Student: The target is an EthD domain-containing protein from Comamonadaceae: MLHSHLPTDVLLLRMRVAPDALNSLRKCLEGLPDLRDLGASPGRCAWLKETGTAYVYLDLPERIALPVLAPESVAGLSAMGVGVELSRLALMQTLDGASHGQHPAVHYAVEMTPQAGWEAELQHWYAREHLPGLAGVPGCVRAQRFLNYDTGPSSLACYDLVDAQAMGSPPWLAVRNTAWSSRVRPRFTATVRTMFSLVD

The starting nanobody is: QVQLQESGGGLVQAGGSLRLSCKASGILSRFGLTTWYRQAPGKERELVALISRAGIAETVDSVKGRFTISRDNVQNTVYLEMNNLKPEDTAVYYCNALGLRSPAEYWGQGTQVTVSS

The predicted pose of the binder on its target:
Amino acid sequence: MLHSHLPTDVLLLRMRVAPDALNSLRKCLEGLPDLRDLGASPGRCAWLKETGTAYVYLDLPERIALPVLAPESVAGLSAMGVGVELSRLALMQTLDGASHGQHPAVHYAVEMTPQAGWEAELQHWYAREHLPGLAGVPGCVRAQRFLNYDTGPSSLACYDLVDAQAMGSPPWLAVRNTAWSSRVRPRFTATVRTMFSLVD
Amino acid sequence: QVQLQESGGGLVQAGGSLRLSCKASGILSRFGLTTWYRQAPGKERELVALISRAGIAETVDSVKGRFTISRDNVQNTVYLEMNNLKPEDTAVYYCNALGLRSPAEYWGQGTQVTVSS
């Protein structure tokens, strides 16, 4: 009795994709019947050329409760790339940034799992201070945070940025250097930080 | 405008139970996070429990096992069920909500909980 349907806002597709496959990726995903039946459609597509890593955010039209979705159980999905993983995400917060309305070129993702006993403090800090603070940095177009129910770190915070210069700018560092941030960030485990290019 | 209204506070003997309610005048799904805080006389306001839009509930260690937070999206109400109450739980309990799609923050006016020994 471990099976549970969890409230899901986004399906995150993670895989490695060659450069020459990127242009058709969105159309190929739109053609998969199982994804169409869920109403899942590709939104943001982020790609890291150094490793070929792609994150594709498959948007759902509304929050729905879903069981675990193995990539093999979604016809055609495993053929889209190498090392295909599919994760259910719950949207925790989504904020327009200071540069809302500008076209983002990069997608900065911070994935981590809080140290045991720090789950409430992490949620509190992200929601009240950190995500709003980073959204307010010039160059940030949108800031979002998700809970990942499946493979990988349990927290995904991501920032659509006009360019990579926003990350590490003086206003960005001021947000990262608050007293609260200094108490919470040492409690990050399994941390992965990735600066992707956004793919149209 | 969204307003939060707490109810359910009162006087109870140690070991007793209370259920606090936080009713939103709008739709709860517009909030990313709803939080209960408490403030005892002469002390700083402290986090007690929170529940996300996804229904992920967390409580602080000092009340874990005794307090449960939950939400009812039909009635747009968040609950704090408090069991095995102790005199140190005496405080004004405040409901807070943070916007899902904006940094807006909303506070209730608080409800007094008094636990007598």
């Amino acid at each position: 009795m471990l099976h549970s349907h969890l409230p899901t806002d986004v399906l995150l597709l993670r895989m490695r994709v060659a450069p020459d496959a990127l242009n058709s990726l969105r159309k190929c995903l739109e053609g998969l019947p199982d994804l169409r039946d869920l109403g899942a459609s590709p939104g943001r597509c982020a790609w890291l050329k150094e490793t070929g890593t792609a994150y594709v955010y498959l948007d759902l039209p509304e929050r729905i409760a879903l069981p675990v979705l193995a990539p093999e159980s979604v016809a055609g999905l495993s053929a889209m790339g190498v090392g295909v993983e599919l994760s259910r995400l719950a949207l925790m917060q989504t904020l327009d940034g200071a540069s809302h309305g500008q076209h983002p070129a990069v997608h900065y993702a911070v994935e981590m799992t809080p140290q045991a006993g720090w789950e409430a403090e992490l949620q509190h800090w992200y929601a009240r201070e950190h995500l709003p603070g980073l959204a307010g940095v010039p160059g940030c177009v949108r800031a979002q945070r998700f809970l990942n129910y499946d493979t990988g770190p349990s927290s995904l915070a991501c920032y659509d940025l006009v360019d990579a210069q926003a990350m590490g700018s003086p206003p960005w560092l001021a947000v990262r250097n608050t007293a609260w941030s200094s108490r919470v960030r040492p409690r990050f485990t399994a941390t992965v930080r990735t600066m992707f290019s956004l793919v149209d | 405008q969204v307003q939060l209204q707490e109810s359910g506070g009162g006087l109870v003997q140690a070991g007793g139970s209370l259920r606090l309610s936080c009713k939103a005048s709008g739709i709860l799904s517009r909030f990313g996070l709803t939080t209960w805080y408490r403030q005892a006389p002469g002390k700083e306001r402290e986090l007690v429990a929170l529940i996300s839009r996804a229904g992920i509930a967390e409580t602080v260690d000092s009340v874990k096992g005794r307090f449960t937070i939950s939400r009812d999206n039909v009635q747009n109400t968040v609950y704090l069920e408090m069991n095995n109450l102790k005199p140190e739980d005496t405080a004004v309990y405040y409901c807070n909500a943070l916007g899902l799609r904006s940094p807006a923050e909303y506070w209730g006016q608080g409800t007094q909980v008094t636990v007598s020994s």

All structures and binding outcomes here are computed predictions, not measurements.

Would E58T, numbering sequentially along the chain, be worth keeping?

Tutor: No, predicted binding declines. In the binder's CDR2, Glu58 rests against target Glu119 and Ala120, while threonine reaches only Ala120. The lost packing may outweigh any relief from separating two negative charges.

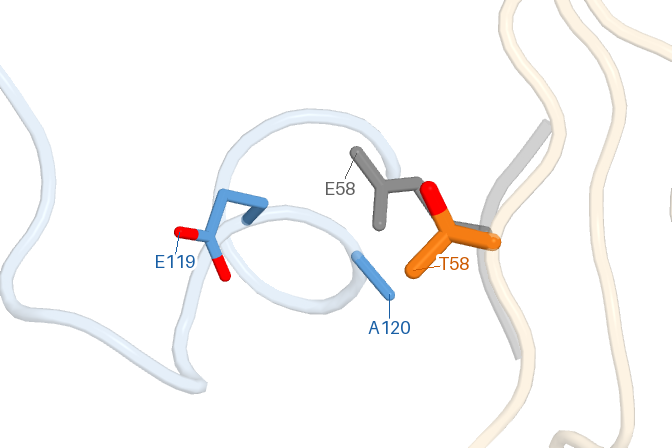
E58T, with the old side chain gray, the new one orange, and target Glu119 and Ala120 blue. Throughout, dashed lines are the polar contacts of just the one model drawn; a bond that most other predictions lack is treated as absent in the text.

Student: Does L98Q make the nanobody a weaker binder?

Tutor: Yes, it is predicted to be much weaker. Leu98 in CDR3 lies against target Ala127 and Arg128. With glutamine, no reliable bound arrangement emerges, perhaps because this helical patch needs a nonpolar partner.

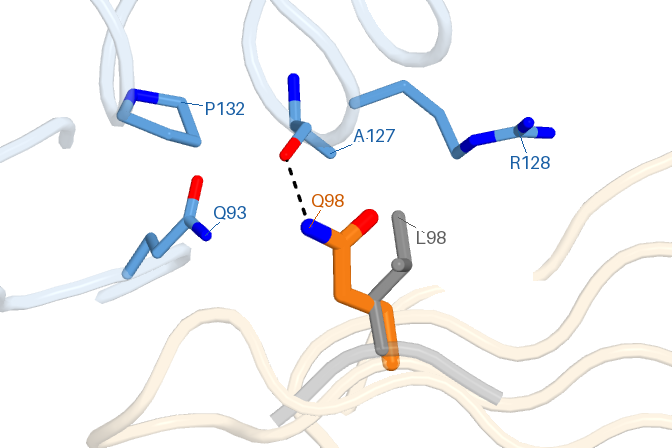
L98Q beside target Ala127 and Arg128.

Student: Does P103D enhance binding?

Tutor: No, it sharply reduces predicted binding. Pro103 in CDR3 only grazes target Leu95 and Pro132, yet the aspartate variant cannot be placed confidently. Proline may shape the loop, or a charge may suit those nonpolar neighbours poorly.

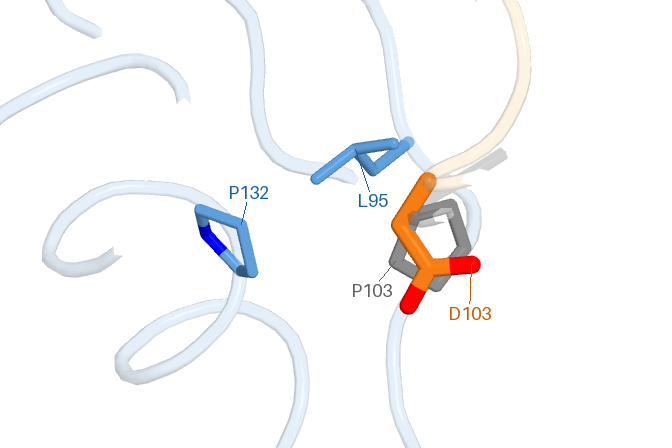
P103D near target Leu95 and Pro132.

Student: Would S52Q be worth adopting?

Tutor: No, modelled binding declines. Ser52 in CDR2 touches target Met92, and glutamine adds target Gln123. Other packing appears nearby, but binder Leu33 loses target Ala127. The contacts do not clearly explain the decline.

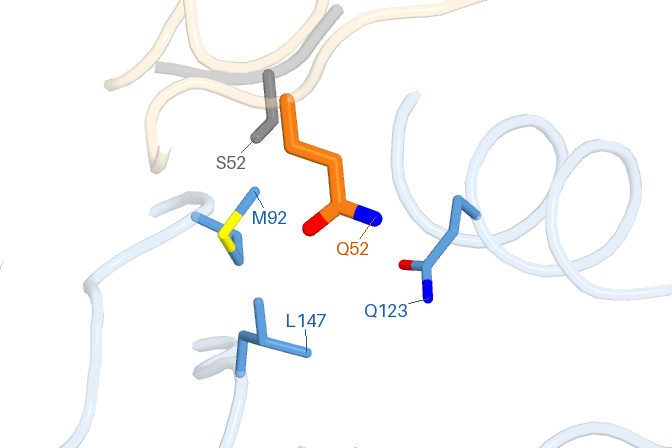
S52Q with target Met92, Gln123 and Leu147.

Student: Does A54Q weaken binding?

Tutor: No, predicted binding is stronger, and this becomes the running best. Ala54 in CDR2 hardly reaches the target. Glutamine meets target Ala90 and hydrogen-bonds to Asp9 and the Leu91 backbone. Those amide bonds plausibly drive the gain, although binder Arg53 loses its packing and backbone hydrogen bond with target Arg63.

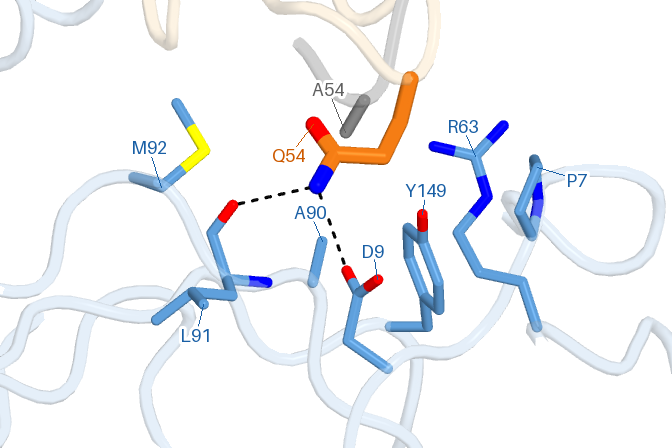
A54Q among target Asp9, Ala90 and Leu91.

Student: With A54Q carried forward, does G32A enhance binding?

Tutor: No, predicted binding is essentially unaltered, so glycine stays. Gly32 in CDR1 skims target Met92, whereas alanine rests on Gln93. Binder Gln54 trades its hydrogen bond to target Asp9 for others to Arg63 and the Pro7 backbone, so gains and losses may cancel.

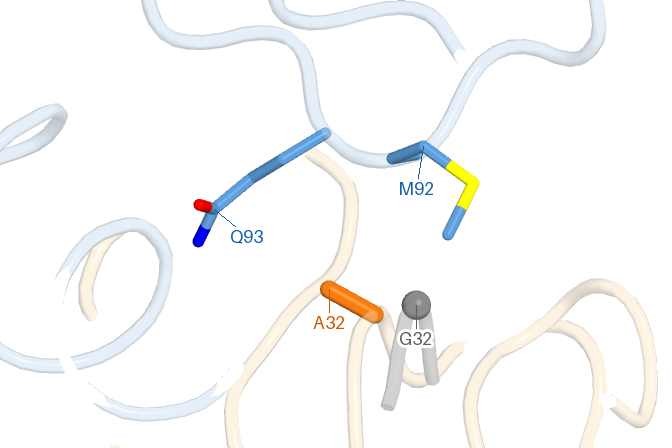
G32A beside target Met92 and Gln93.

Student: Would R53Y be worth keeping?

Tutor: No, computed binding falls steeply. Arg53 in CDR2 forms a salt bridge with target Asp9, despite the target's positive Arg63 nearby. Tyrosine packs against Arg63 but gives up the bridge, suggesting that the charge pair matters more.

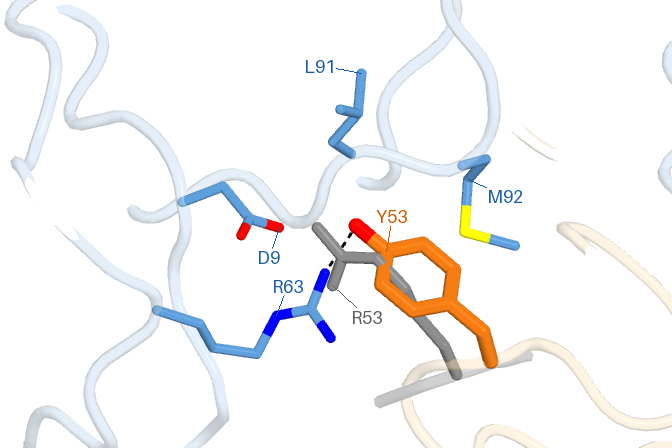
R53Y with target Asp9 and Arg63.

Student: Does R101Y make it a weaker binder?

Tutor: Yes, far weaker in the prediction. Both side chains at this CDR3 position contact target Thr94, and neighbouring binder residues even gain packing. The contacts leave this result unexplained.

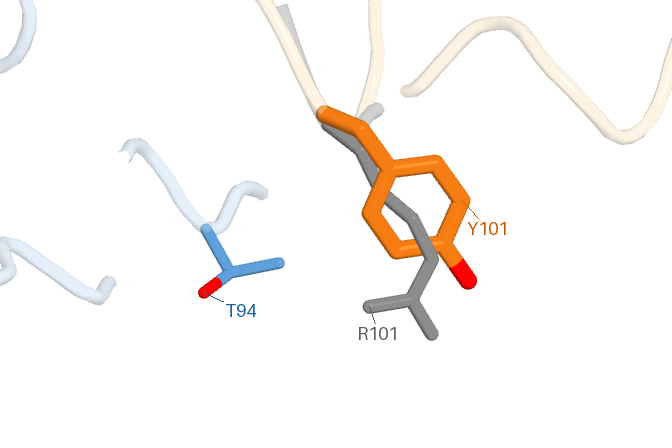
R101Y beside target Thr94.

Student: Does I56S enhance binding?

Tutor: No, it greatly reduces expected binding. Ile56 in CDR2 sits against target Leu147 and Tyr149. Serine loses both and merely brushes target Gln123, while binder Gln54 loses its bond to target Asp9. Serine is probably too small and polar to cover this hydrophobic patch.

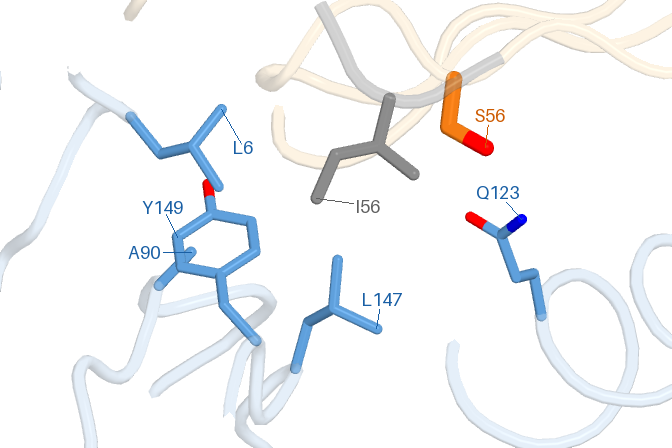
I56S with target Gln123, Leu147 and Tyr149.

Student: Would Q54F be a change worth adopting?

Tutor: No, predicted binding drops far below the running best. Phenylalanine lies against target Pro7, Asp9 and Ala90, but cannot make glutamine's hydrogen bonds to Asp9 and the Leu91 backbone. Bulk appears a poor substitute for polar pairing here.

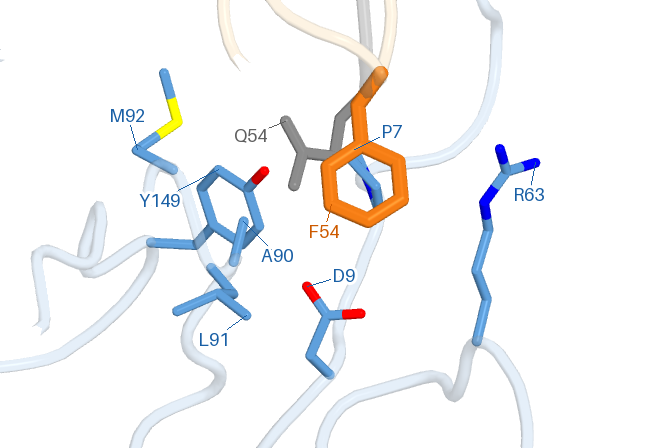
Q54F among target Pro7, Asp9, Ala90 and Leu91.

Student: Does I56Y weaken binding?

Tutor: No, modelled binding is about the same, and isoleucine stays. Tyrosine keeps target Leu147, loses Tyr149 and adds His3 and Gln123. Taken with the serine step, this suggests the position needs a sizeable hydrophobic surface, with some freedom of shape.

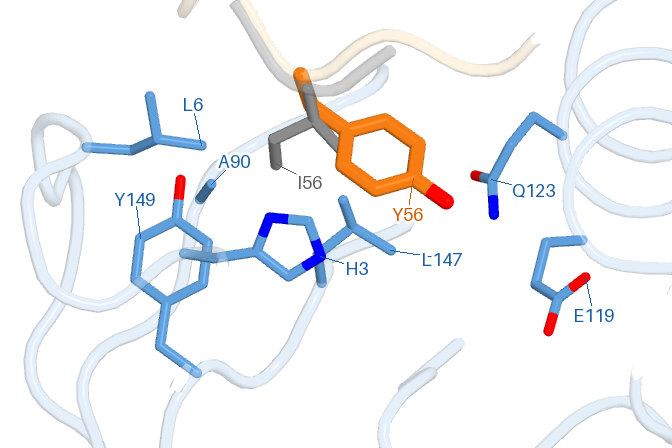
I56Y with target His3, Gln123, Leu147 and Tyr149.

Student: Does G99M enhance binding?

Tutor: Yes, it enhances predicted binding and joins A54Q in the running best. Gly99 in CDR3 lightly touches target Gln93. Methionine has no persistent target contact, and binder Leu98 loses target Arg128, so contacts do not explain the gain. Replacing flexible glycine might steady the loop.

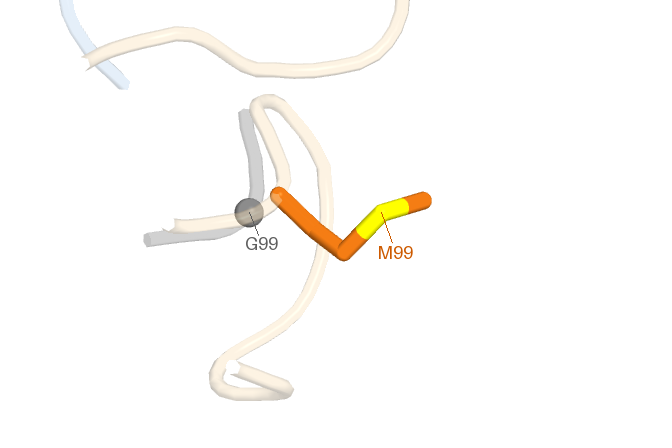
G99M, with no target residue close enough to draw.

Student: On top of A54Q/G99M, would G32D be worth keeping?

Tutor: No, predicted binding declines severely. Glycine makes only glancing contact with target Met92, and aspartate leaves no dependable model of the complex. Its size or its charge could be responsible.

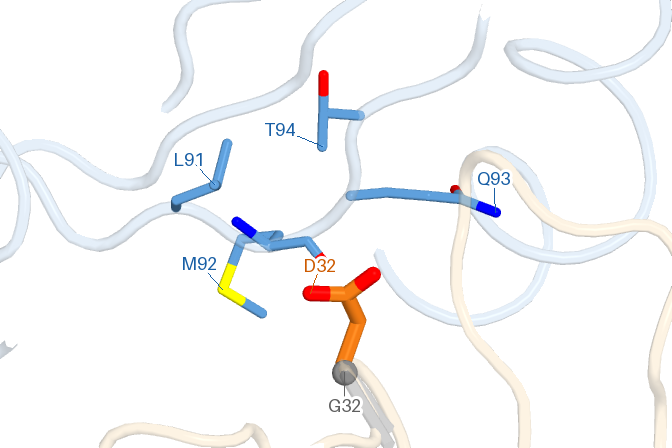
G32D laid onto the earlier design's pose, near target Met92 and Gln93.

Student: Does G32M make it a weaker binder?

Tutor: Yes, much weaker by prediction, again without a trustworthy bound structure. Methionine is uncharged and alanine is tolerated, so limited room near target Met92 would fit all three substitutions.

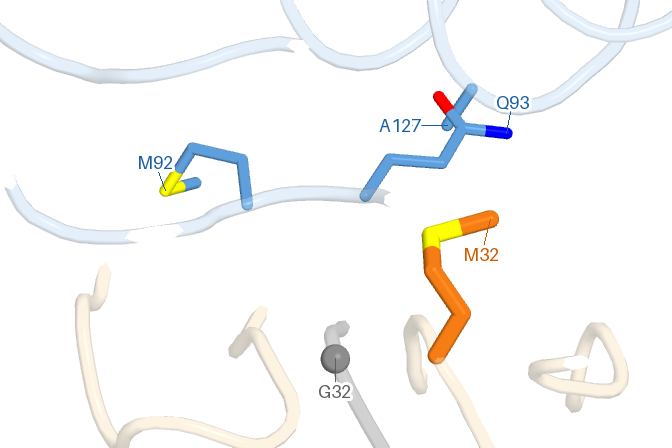
G32M with target Met92, Gln93 and Ala127.

Student: Does S102V enhance binding?

Tutor: No, it heavily reduces computed binding. Ser102 in CDR3 grazes target Thr94 and Leu95, valine grazes only Leu95, and binder Leu98 regains target Arg128. Such small shifts do not account for the drop, though branched valine might disturb the loop.

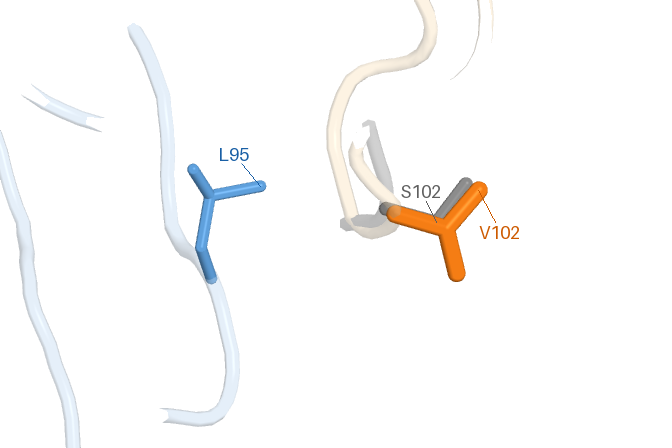
S102V near target Leu95.

Student: Would L98I be worth adopting?

Tutor: Not especially; predicted binding barely changes, so leucine stays. Isoleucine retains target Ala127 and adds Arg128. Given the glutamine result, nonpolar character seems to matter more than where the side chain branches.

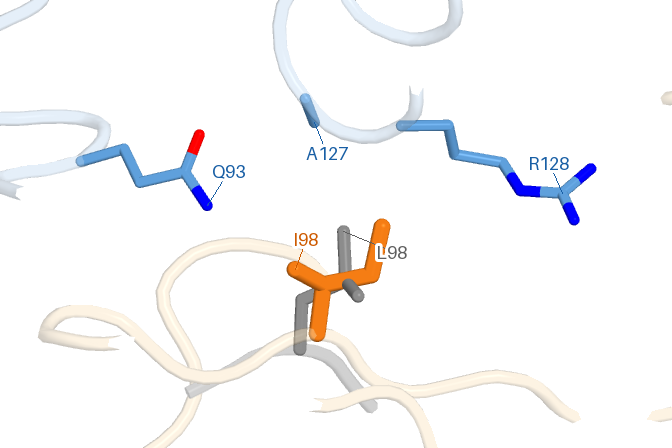
L98I beside target Ala127 and Arg128.

Student: Which design is best overall?

Tutor: A54Q/G99M, which has a confidently modelled interface and is predicted to bind far better than the start: QVQLQESGGGLVQAGGSLRLSCKASGILSRFGLTTWYRQAPGKERELVALISRQGIAETVDSVKGRFTISRDNVQNTVYLEMNNLKPEDTAVYYCNALMLRSPAEYWGQGTQVTVSS

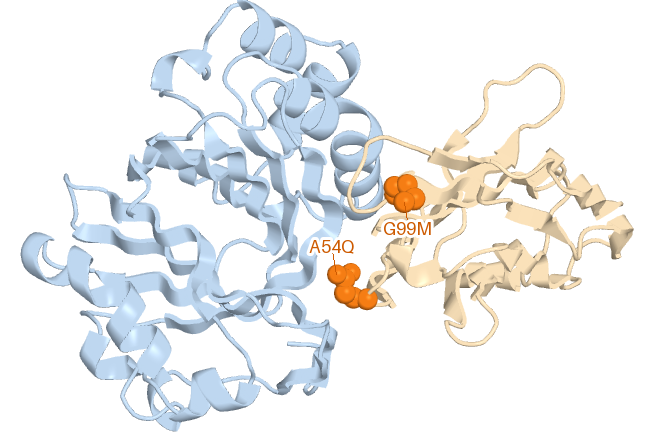
The whole complex, with the target pale blue, the binder pale orange and the A54Q/G99M side chains as orange spheres.

Student: What does this target want from a binder?

Tutor: In CDR2, the predictions favor polar partners for target Asp9 and the Leu91 backbone: a positive Arg53 and a hydrogen-bonding Gln54. They also favor isoleucine or tyrosine at binder position 56 against target Leu147, with Ser52 and Glu58 retained.

In CDR3, they favor leucine or isoleucine at 98 against target Ala127, and methionine over glycine at 99. Binder Leu100 pairs backbones with target Thr94, binder Glu105 forms a salt bridge with target Arg128, and framework Tyr37 hydrogen-bonds to target His124, though no step tests those three positions.

The predictions argue against aromatic replacements at binder positions 53, 54 and 101, serine at 56, glutamine at 98, and side chains larger than alanine at 32. They also favor keeping Ser102 and Pro103, where changes prove costly even though both scarcely meet the target.